A surface that mixes exposed hydrophobic groups with charges of both signs poses an awkward problem: a binder must cover the greasy parts without stripping water from charges it cannot pair. The site considered here, on bacterial ferrous iron transport protein A, is such a surface, and the binder was an antibody Fv. Every structure and effect on binding described below was predicted by computer, and none was measured.

Target sequence: MALHRFRRRSRAGSDRKCPPDKPNLTQAQIDRPVLITGIDSTDQEMIDFLFTLGCFAGETITLISILADNYIIHVKGARYSIDTDLAKAILI

Starting heavy and light chains: VH: EVQLVQSGAEVKKPGSSVKVSCKASGYTYPNTYFHWVRQAPGQGLEWIGEIILRGGFTWYNQKFKDRATLTVDKSTSTAYMELSSLRSEDTAVYYCARIDFYFDTDTKNEIWGQGTLVTVSS VL: DIQMTQSPSSVSASVGDRVTITCKASQGIYDFLAWYQQKPGKSPKLLIYAGIYLQSGVPSRFSDSGSGTDFTLTISSLQPEDFATYFCQQLLDLPRTFGGGTKVEIK

Folding the sequences together gives this model.
Amino acid sequence: MALHRFRRRSRAGSDRKCPPDKPNLTQAQIDRPVLITGIDSTDQEMIDFLFTLGCFAGETITLISILADNYIIHVKGARYSIDTDLAKAILI
Amino acid sequence: EVQLVQSGAEVKKPGSSVKVSCKASGYTYPNTYFHWVRQAPGQGLEWIGEIILRGGFTWYNQKFKDRATLTVDKSTSTAYMELSSLRSEDTAVYYCARIDFYFDTDTKNEIWGQGTLVTVSS
Amino acid sequence: DIQMTQSPSSVSASVGDRVTITCKASQGIYDFLAWYQQKPGKSPKLLIYAGIYLQSGVPSRFSDSGSGTDFTLTISSLQPEDFATYFCQQLLDLPRTFGGGTKVEIK
Repeated sequence: MALHRFRRRSRAGSDRKCPPDKPNLTQAQIDRPVLITGIDSTDQEMIDFLFTLGCFAGETITLISILADNYIIHVKGARYSIDTDLAKAILI
Repeated sequence: EVQLVQSGAEVKKPGSSVKVSCKASGYTYPNTYFHWVRQAPGQGLEWIGEIILRGGFTWYNQKFKDRATLTVDKSTSTAYMELSSLRSEDTAVYYCARIDFYFDTDTKNEIWGQGTLVTVSS
Repeated sequence: DIQMTQSPSSVSASVGDRVTITCKASQGIYDFLAWYQQKPGKSPKLLIYAGIYLQSGVPSRFSDSGSGTDFTLTISSLQPEDFATYFCQQLLDLPRTFGGGTKVEIK
């Protein structure tokens, strides 16, 4: 099987919204574990940070709560607080 | 096509260490993950830990945390598992596995090395 | 650690038989479970991964069911190449524990 990779393009300020191909962590049910399907970012520092938490494809992640702009997550046996930009980068 | 080729069988004495290599042949992405699993003769599978090629970040089964060390060499696309303070119960086949997810098609690609027999005896 | 208990430890069966293997988790793991097949002298092979399914290469006679703590792998019509040992693995948390295995042997 050949490796297939598809990345979304975001359109800021458009009158017409393109629906996302895959949901991200901001759309997760609280307390419902899901599999991470990928990281949607071109920012290498953001990608590296998420990898230090164990947020990589195939890993189980749970959204515990949302407090303002902070998403409390459980991954790899630990809890973290991440902002909305980081949460949007985690595809589920 | 990626293949995982592991180093050869080893015979070790109790109290010594062993280092098993797992080389990915072919193209390897920087975000490749390697998992290590062992299997004692006639027994089931036991997860040791995992490591990301990029950055070398590791997660261990707590049972092995004091004795197992996972490392990677990015220049050769080779993962290593070192187990210290060997005991007879560490006699097992040690496997590395690479797990790739192709989420654009909701598929997973998993590739295993051939296994490395480590025998610990006096 | 989440313990995984497989049963039976072995089963003798004939080609064409329906074979059912069970796996029980010590706590709820939702549907985060994988099934592996291992033939003698070979590396394990992933059959079924929770929420994600390897297309092509896994025959349709293999199916799984269950959620929470109780899971089954079913081979609807056993083929000669299916004589192997089967393992479950929980995917919810670390360590990624395996069940003890079920050996499917020719009768």

Numbering runs sequentially along each chain. Each variant was made from, and compared with, the best design up to that point, called the template.

## Variant 1: heavy 101

Heavy phenylalanine 101, in CDR-H3, was changed to threonine. Its ring had only grazed target Ala57 and Gly58. The change was predicted to be neutral, and the template stayed. Threonine settled against target Ala57 in a shifted pose, while contacts elsewhere with target Thr37 and Leu35 were lost, so gains and losses may have cancelled.

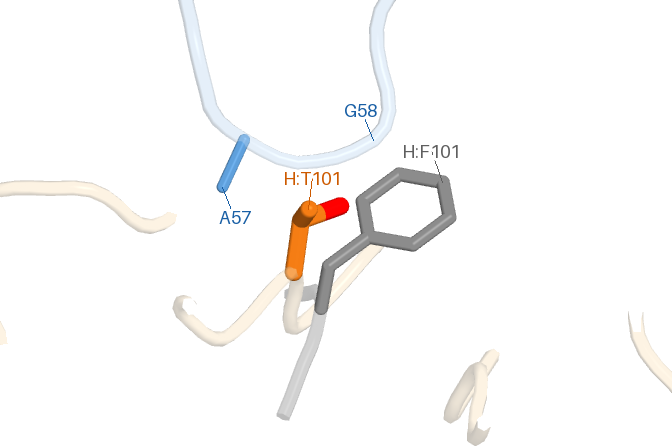
Heavy phenylalanine 101 to threonine, with the old side chain gray, the new one orange, and target Ala57 and Gly58 blue. In every panel, a dashed line is a polar contact in that particular model; the text follows the consensus of the predictions, so the two can differ.

## Variant 2: heavy 59 and 103

This variant combined heavy tryptophan 59 to asparagine with heavy phenylalanine 103 to tyrosine. The tryptophan had covered target Gly54, Phe56 and Lys76, and the phenylalanine had met target Thr37 and Ala57. Computed binding went down sharply, and no reliable pose emerged. Both changes added polarity to packing surfaces, and either could have been responsible.

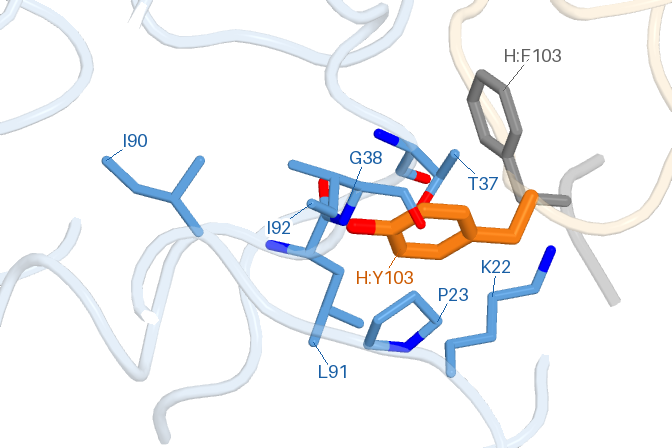
Heavy phenylalanine 103 to tyrosine, overlaid on the template's pose near target Thr37 and Gly38.

## Variant 3: light 30

In CDR-L1, light tyrosine 30, which lay against target Arg32 and Pro33, was changed to leucine. This was predicted to be tolerated, without enough gain to replace the template. Leucine kept the proline contact but not the arginine one, suggesting that an aliphatic group sufficed here.

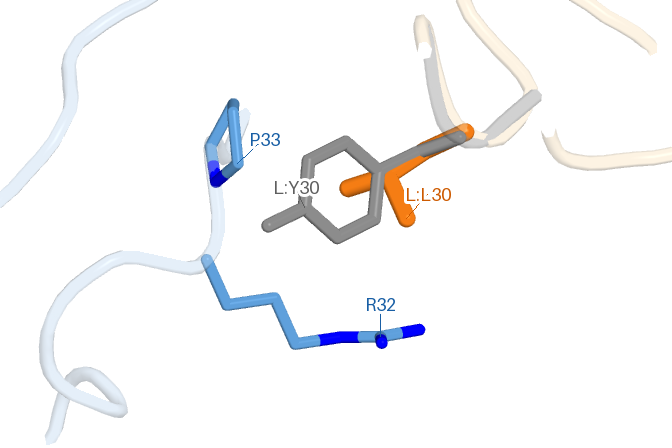
Light tyrosine 30 to leucine beside target Arg32 and Pro33, with the template overlaid on the new pose.

## Variant 4: light 92

Light leucine 92 to glutamate altered a CDR-L3 residue that also rested on target Pro33. The change was predicted to be severely damaging. The complex could not be modelled with confidence, but a carboxylate would plausibly pay heavily for shedding water against a nonpolar proline ring.

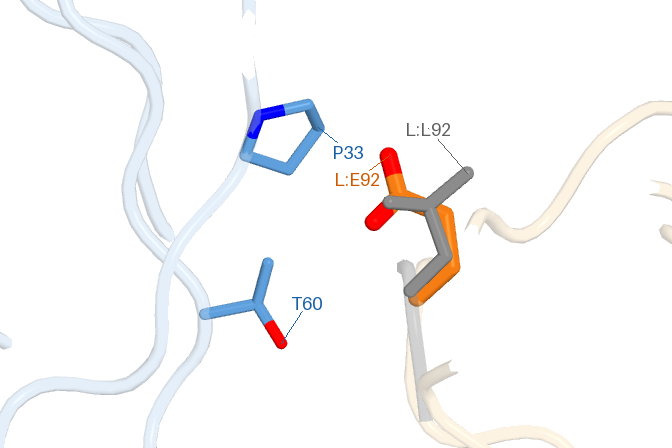
Light leucine 92 to glutamate, overlaid on the template's pose near target Pro33 and Thr60.

## Variant 5: light 96

Light arginine 96, in CDR-L3, was changed to aspartate. It had formed a salt bridge with target Glu59 while sitting near target Lys76. The reversal was expected to hurt greatly, and it left the pose uncertain. Attraction to the glutamate probably became repulsion, for which the nearby lysine did not compensate.

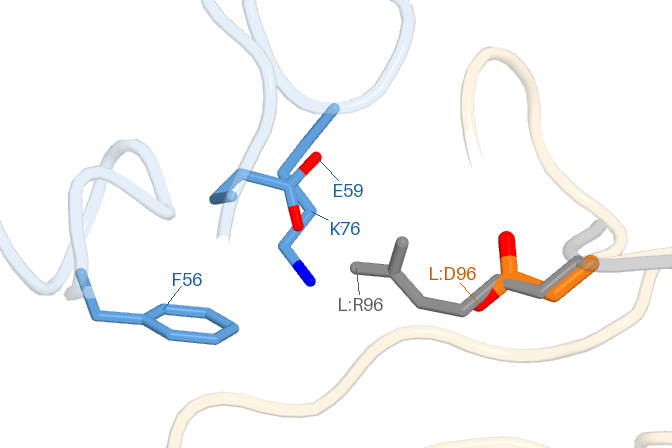
Light arginine 96 to aspartate, placed in the template's pose by target Phe56, Glu59 and Lys76.

## Variant 6: light 31

Light aspartate 31 to glutamate lengthened a CDR-L1 side chain that was in marginal contact with target Arg32. Computed binding went up, and this variant became the template. Glutamate formed a salt bridge with that arginine, although heavy Phe103 lost touch with target Ala57. The extra methylene likely brought the same charge within pairing distance.

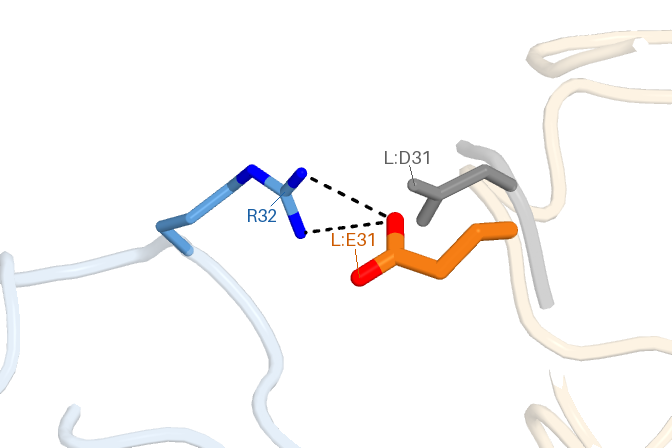
Light aspartate 31 to glutamate beside target Arg32.

## Variant 7: light 94

Light leucine 94, a CDR-L3 residue leaning on target Lys76, was changed to aspartate. The change was predicted to be beneficial and was carried forward with light Glu31. Aspartate still touched the lysine and added a salt bridge, apparently outweighing its own closeness to target Glu59. The pose also moved, bringing heavy Arg54 against target Gln44, Ile47 and Phe51. Unlike the acid at light 92, this one replaced a leucine that faced a positive partner.

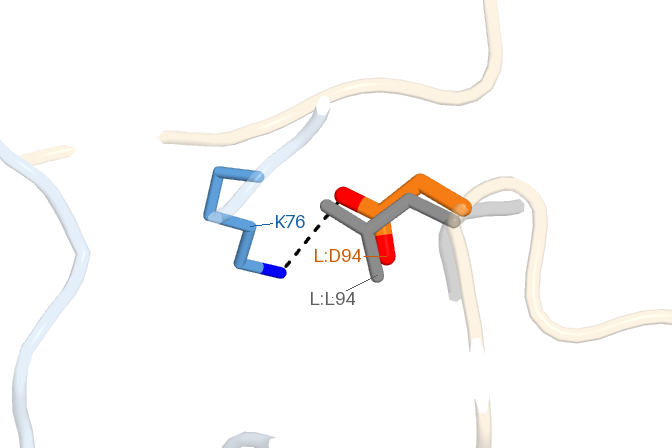
Light leucine 94 to aspartate beside target Lys76, with the preceding template overlaid on the new pose.

## Variant 8: light 31 and 51

Light glutamate 31 to aspartate was paired with light glycine 51 to glutamate. The former residue had bridged to target Arg32, while the glycine, in CDR-L2, had no consistent target contact. Together they were predicted to be strongly deleterious, with no dependable pose. Shortening the acid presumably broke its bridge, and a side chain in place of glycine may have strained the loop.

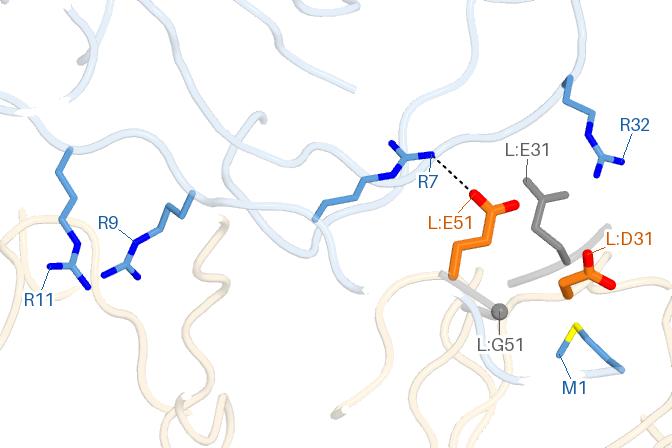
Light glutamate 31 to aspartate and light glycine 51 to glutamate, with target Arg7, Arg9, Arg11 and Arg32.

## Variant 9: light 53

In CDR-L2, light tyrosine 53 was changed to aspartate. Its ring had nestled against target Phe6 and Arg8. Computed binding dropped steeply, and the binder could not be placed reliably. Lost ring packing is a likely cause, and a neighbouring arginine was evidently not enough to make an acid suitable.

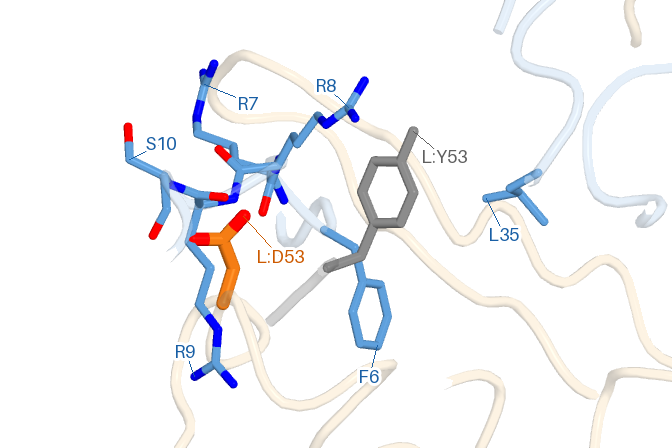
Light tyrosine 53 to aspartate, overlaid on the template's pose near target Phe6, Arg8 and Leu35.

## Variant 10: light 53 and 96

Light tyrosine 53 to phenylalanine came with light arginine 96 to phenylalanine. The tyrosine had contacted target Phe6 and Arg8, and the arginine had paired with target Glu59. The combination was expected to hurt badly and gave no trustworthy structure. Losing the salt bridge would fit the result for aspartate at light 96, though the missing tyrosine hydroxyl could also have mattered.

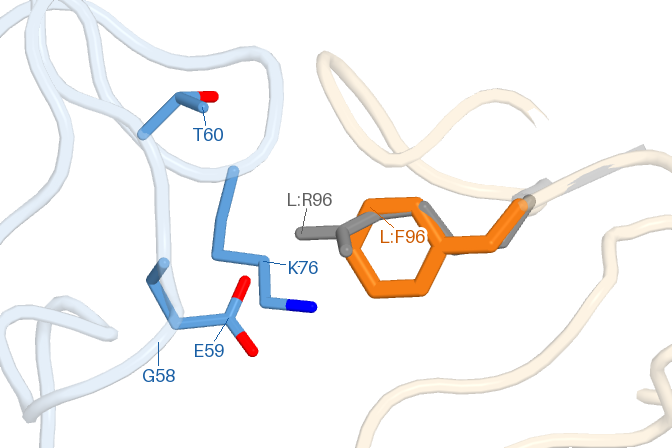
Light arginine 96 to phenylalanine, placed in the template's pose near target Glu59, Thr60 and Lys76.

## Variant 11: heavy 57 and light 49

Heavy phenylalanine 57 was changed to leucine, and light tyrosine 49 to asparagine. The phenylalanine had touched target Phe51 and Thr52, while the framework tyrosine had met target Leu35 and hydrogen-bonded to the backbone of target Gly58. The pair was predicted to be highly damaging. No pose was convincing, and the loss of either ring could have contributed.

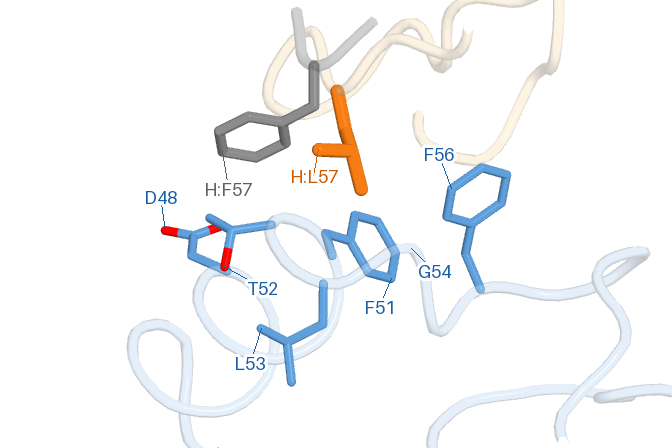
Heavy phenylalanine 57 to leucine, overlaid on the template's pose by target Phe51 and Thr52.

## Variant 12: heavy 50

Heavy glutamate 50 to lysine reversed a CDR-H2 charge that paired with target Lys76 but lay close to target Glu59. Computed binding fell a long way, leaving the geometry unresolved. Lysine probably traded a salt bridge for repulsion in a region already holding target Lys76 and light Arg96.

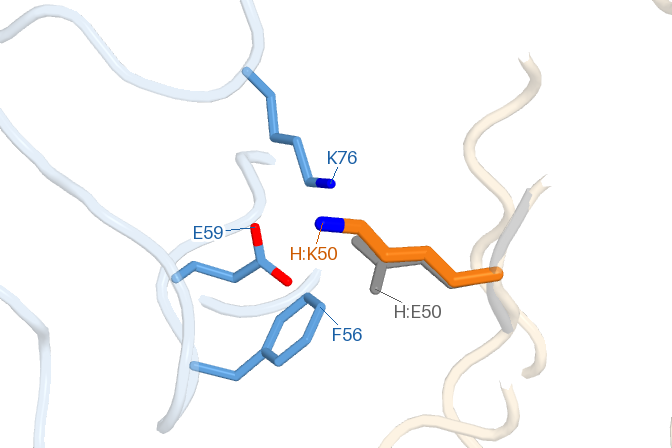
Heavy glutamate 50 to lysine, placed in the template's pose near target Phe56, Glu59 and Lys76.

## Variant 13: heavy 54 and 106

Heavy arginine 54 to lysine accompanied heavy aspartate 106 to leucine. The arginine had bridged to target Asp48 and contacted target Gln44, Ile47 and Phe51, and the aspartate had paired with target Arg8 and Lys22. The variant was predicted to be very deleterious. Without a credible pose, the cost of losing the broad guanidinium group could not be separated from that of replacing the acid.

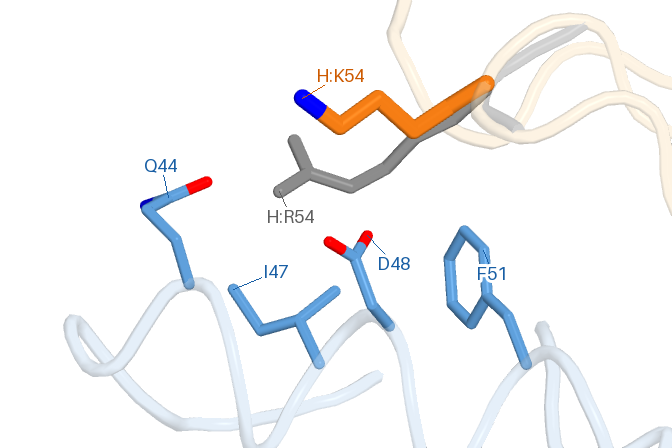
Heavy arginine 54 to lysine, overlaid on the template's pose beside target Gln44, Ile47, Asp48 and Phe51.

## Variant 14: heavy 59

Heavy tryptophan 59, which spread from CDR-H2 over target Gly54, Phe56 and Lys76, was changed to glutamine. This was expected to hurt substantially. Glutamine kept the phenylalanine and lysine contacts but missed the glycine, and in the shifted pose heavy Asp106 lost its bridge to target Lys22. A broad, flat ring probably covers the exposed backbone at a glycine better than an amide can, consistent with the earlier variant containing asparagine here.

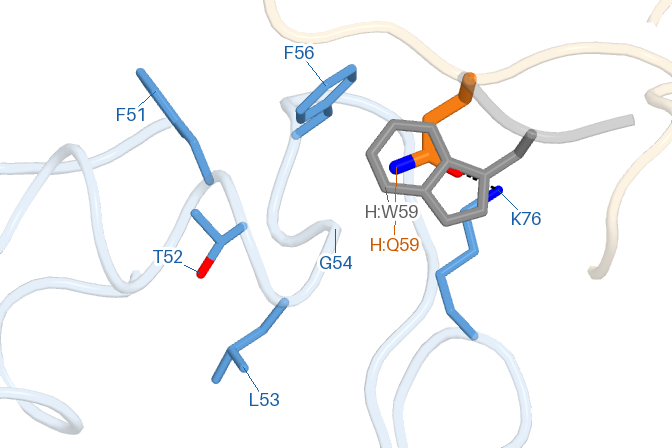
Heavy tryptophan 59 to glutamine beside target Gly54, Phe56 and Lys76.

## Variant 15: heavy 57

Heavy phenylalanine 57 to valine shrank the CDR-H2 side chain lying on target Phe51 and Thr52. Computed binding held about level, and the template was retained. The pose adjusted and valine touched only the threonine, so the ring seemed dispensable. This casts suspicion on light Asn49 in variant 11, although leucine at heavy 57 was never tested alone.

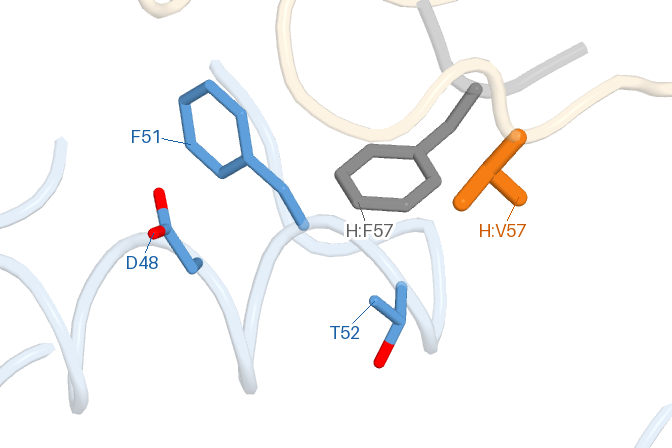
Heavy phenylalanine 57 to valine near target Asp48, Phe51 and Thr52.

## Variant 16: heavy 33 and 106

Heavy tyrosine 33 to lysine, in CDR-H1, was combined with heavy aspartate 106 to tyrosine, in CDR-H3. The old tyrosine had rested on target Phe56, and the aspartate had bridged to target Arg8 and Lys22. The pair was predicted to be highly advantageous, and both changes were kept.

Heavy Lys33 preserved the phenylalanine contact and gained a salt bridge to target Glu59, despite nearby target Lys76. Heavy Tyr106 merely brushed target His4, Arg5 and Phe6. As the pose shifted, light Asp93 gained a hydrogen bond to target His74, while heavy Arg54 withdrew from target Gln44, Ile47 and Phe51. Lysine's ability to pack with its stem and pair with its tip offers a plausible explanation, but neither change was isolated.

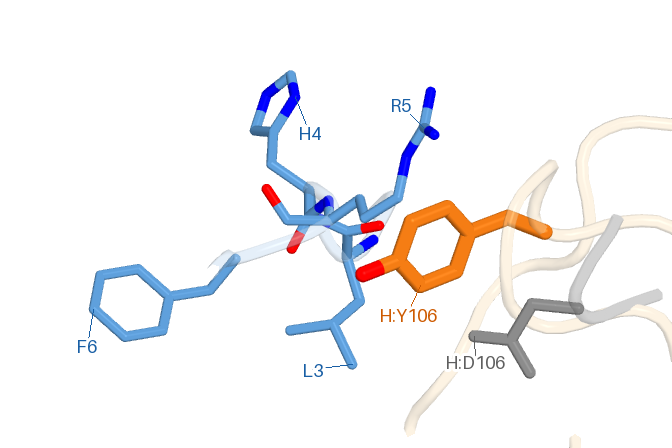
Heavy aspartate 106 to tyrosine near target His4, Arg5 and Phe6, with the preceding template overlaid on the new pose.

## What the predictions favor

Variant 16 was the best design overall, with predicted binding far better than at the start. It carried light Glu31, light Asp94, heavy Lys33 and heavy Tyr106.

Final sequence: VH: EVQLVQSGAEVKKPGSSVKVSCKASGYTYPNTKFHWVRQAPGQGLEWIGEIILRGGFTWYNQKFKDRATLTVDKSTSTAYMELSSLRSEDTAVYYCARIDFYFDTYTKNEIWGQGTLVTVSS VL: DIQMTQSPSSVSASVGDRVTITCKASQGIYEFLAWYQQKPGKSPKLLIYAGIYLQSGVPSRFSDSGSGTDFTLTISSLQPEDFATYFCQQLLDDPRTFGGGTKVEIK

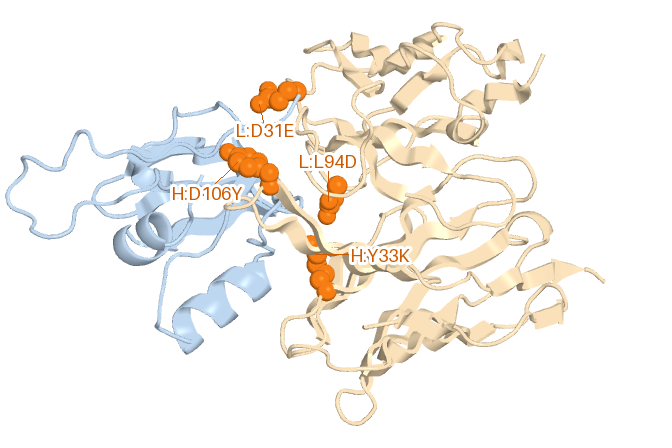
The whole final complex, with the target pale blue, the binder pale orange, and side chains that differ from the start as orange spheres.

The predictions favor a binder that answers both target Glu59 and target Lys76, with positive side chains at light 96 and probably heavy 33, and acids at heavy 50 and light 94. Target Arg32 is better served by glutamate than aspartate at light 31, and target Asp48 pairs with heavy Arg54.

Around these charges, the models favor tryptophan at heavy 59, a hydrophobic residue at light 92 against target Pro33, and tyrosine over aspartate at light 53. Heavy Phe103 and light Tyr49 look worth keeping, although they were changed only in pairs. Smaller side chains appear acceptable at heavy 57, heavy 101 and light 30. The changes to avoid, by these predictions, are reversing the charges that face target Glu59 and Lys76, replacing the tryptophan with an amide, and pressing an acid against a nonpolar patch where its charge has no partner.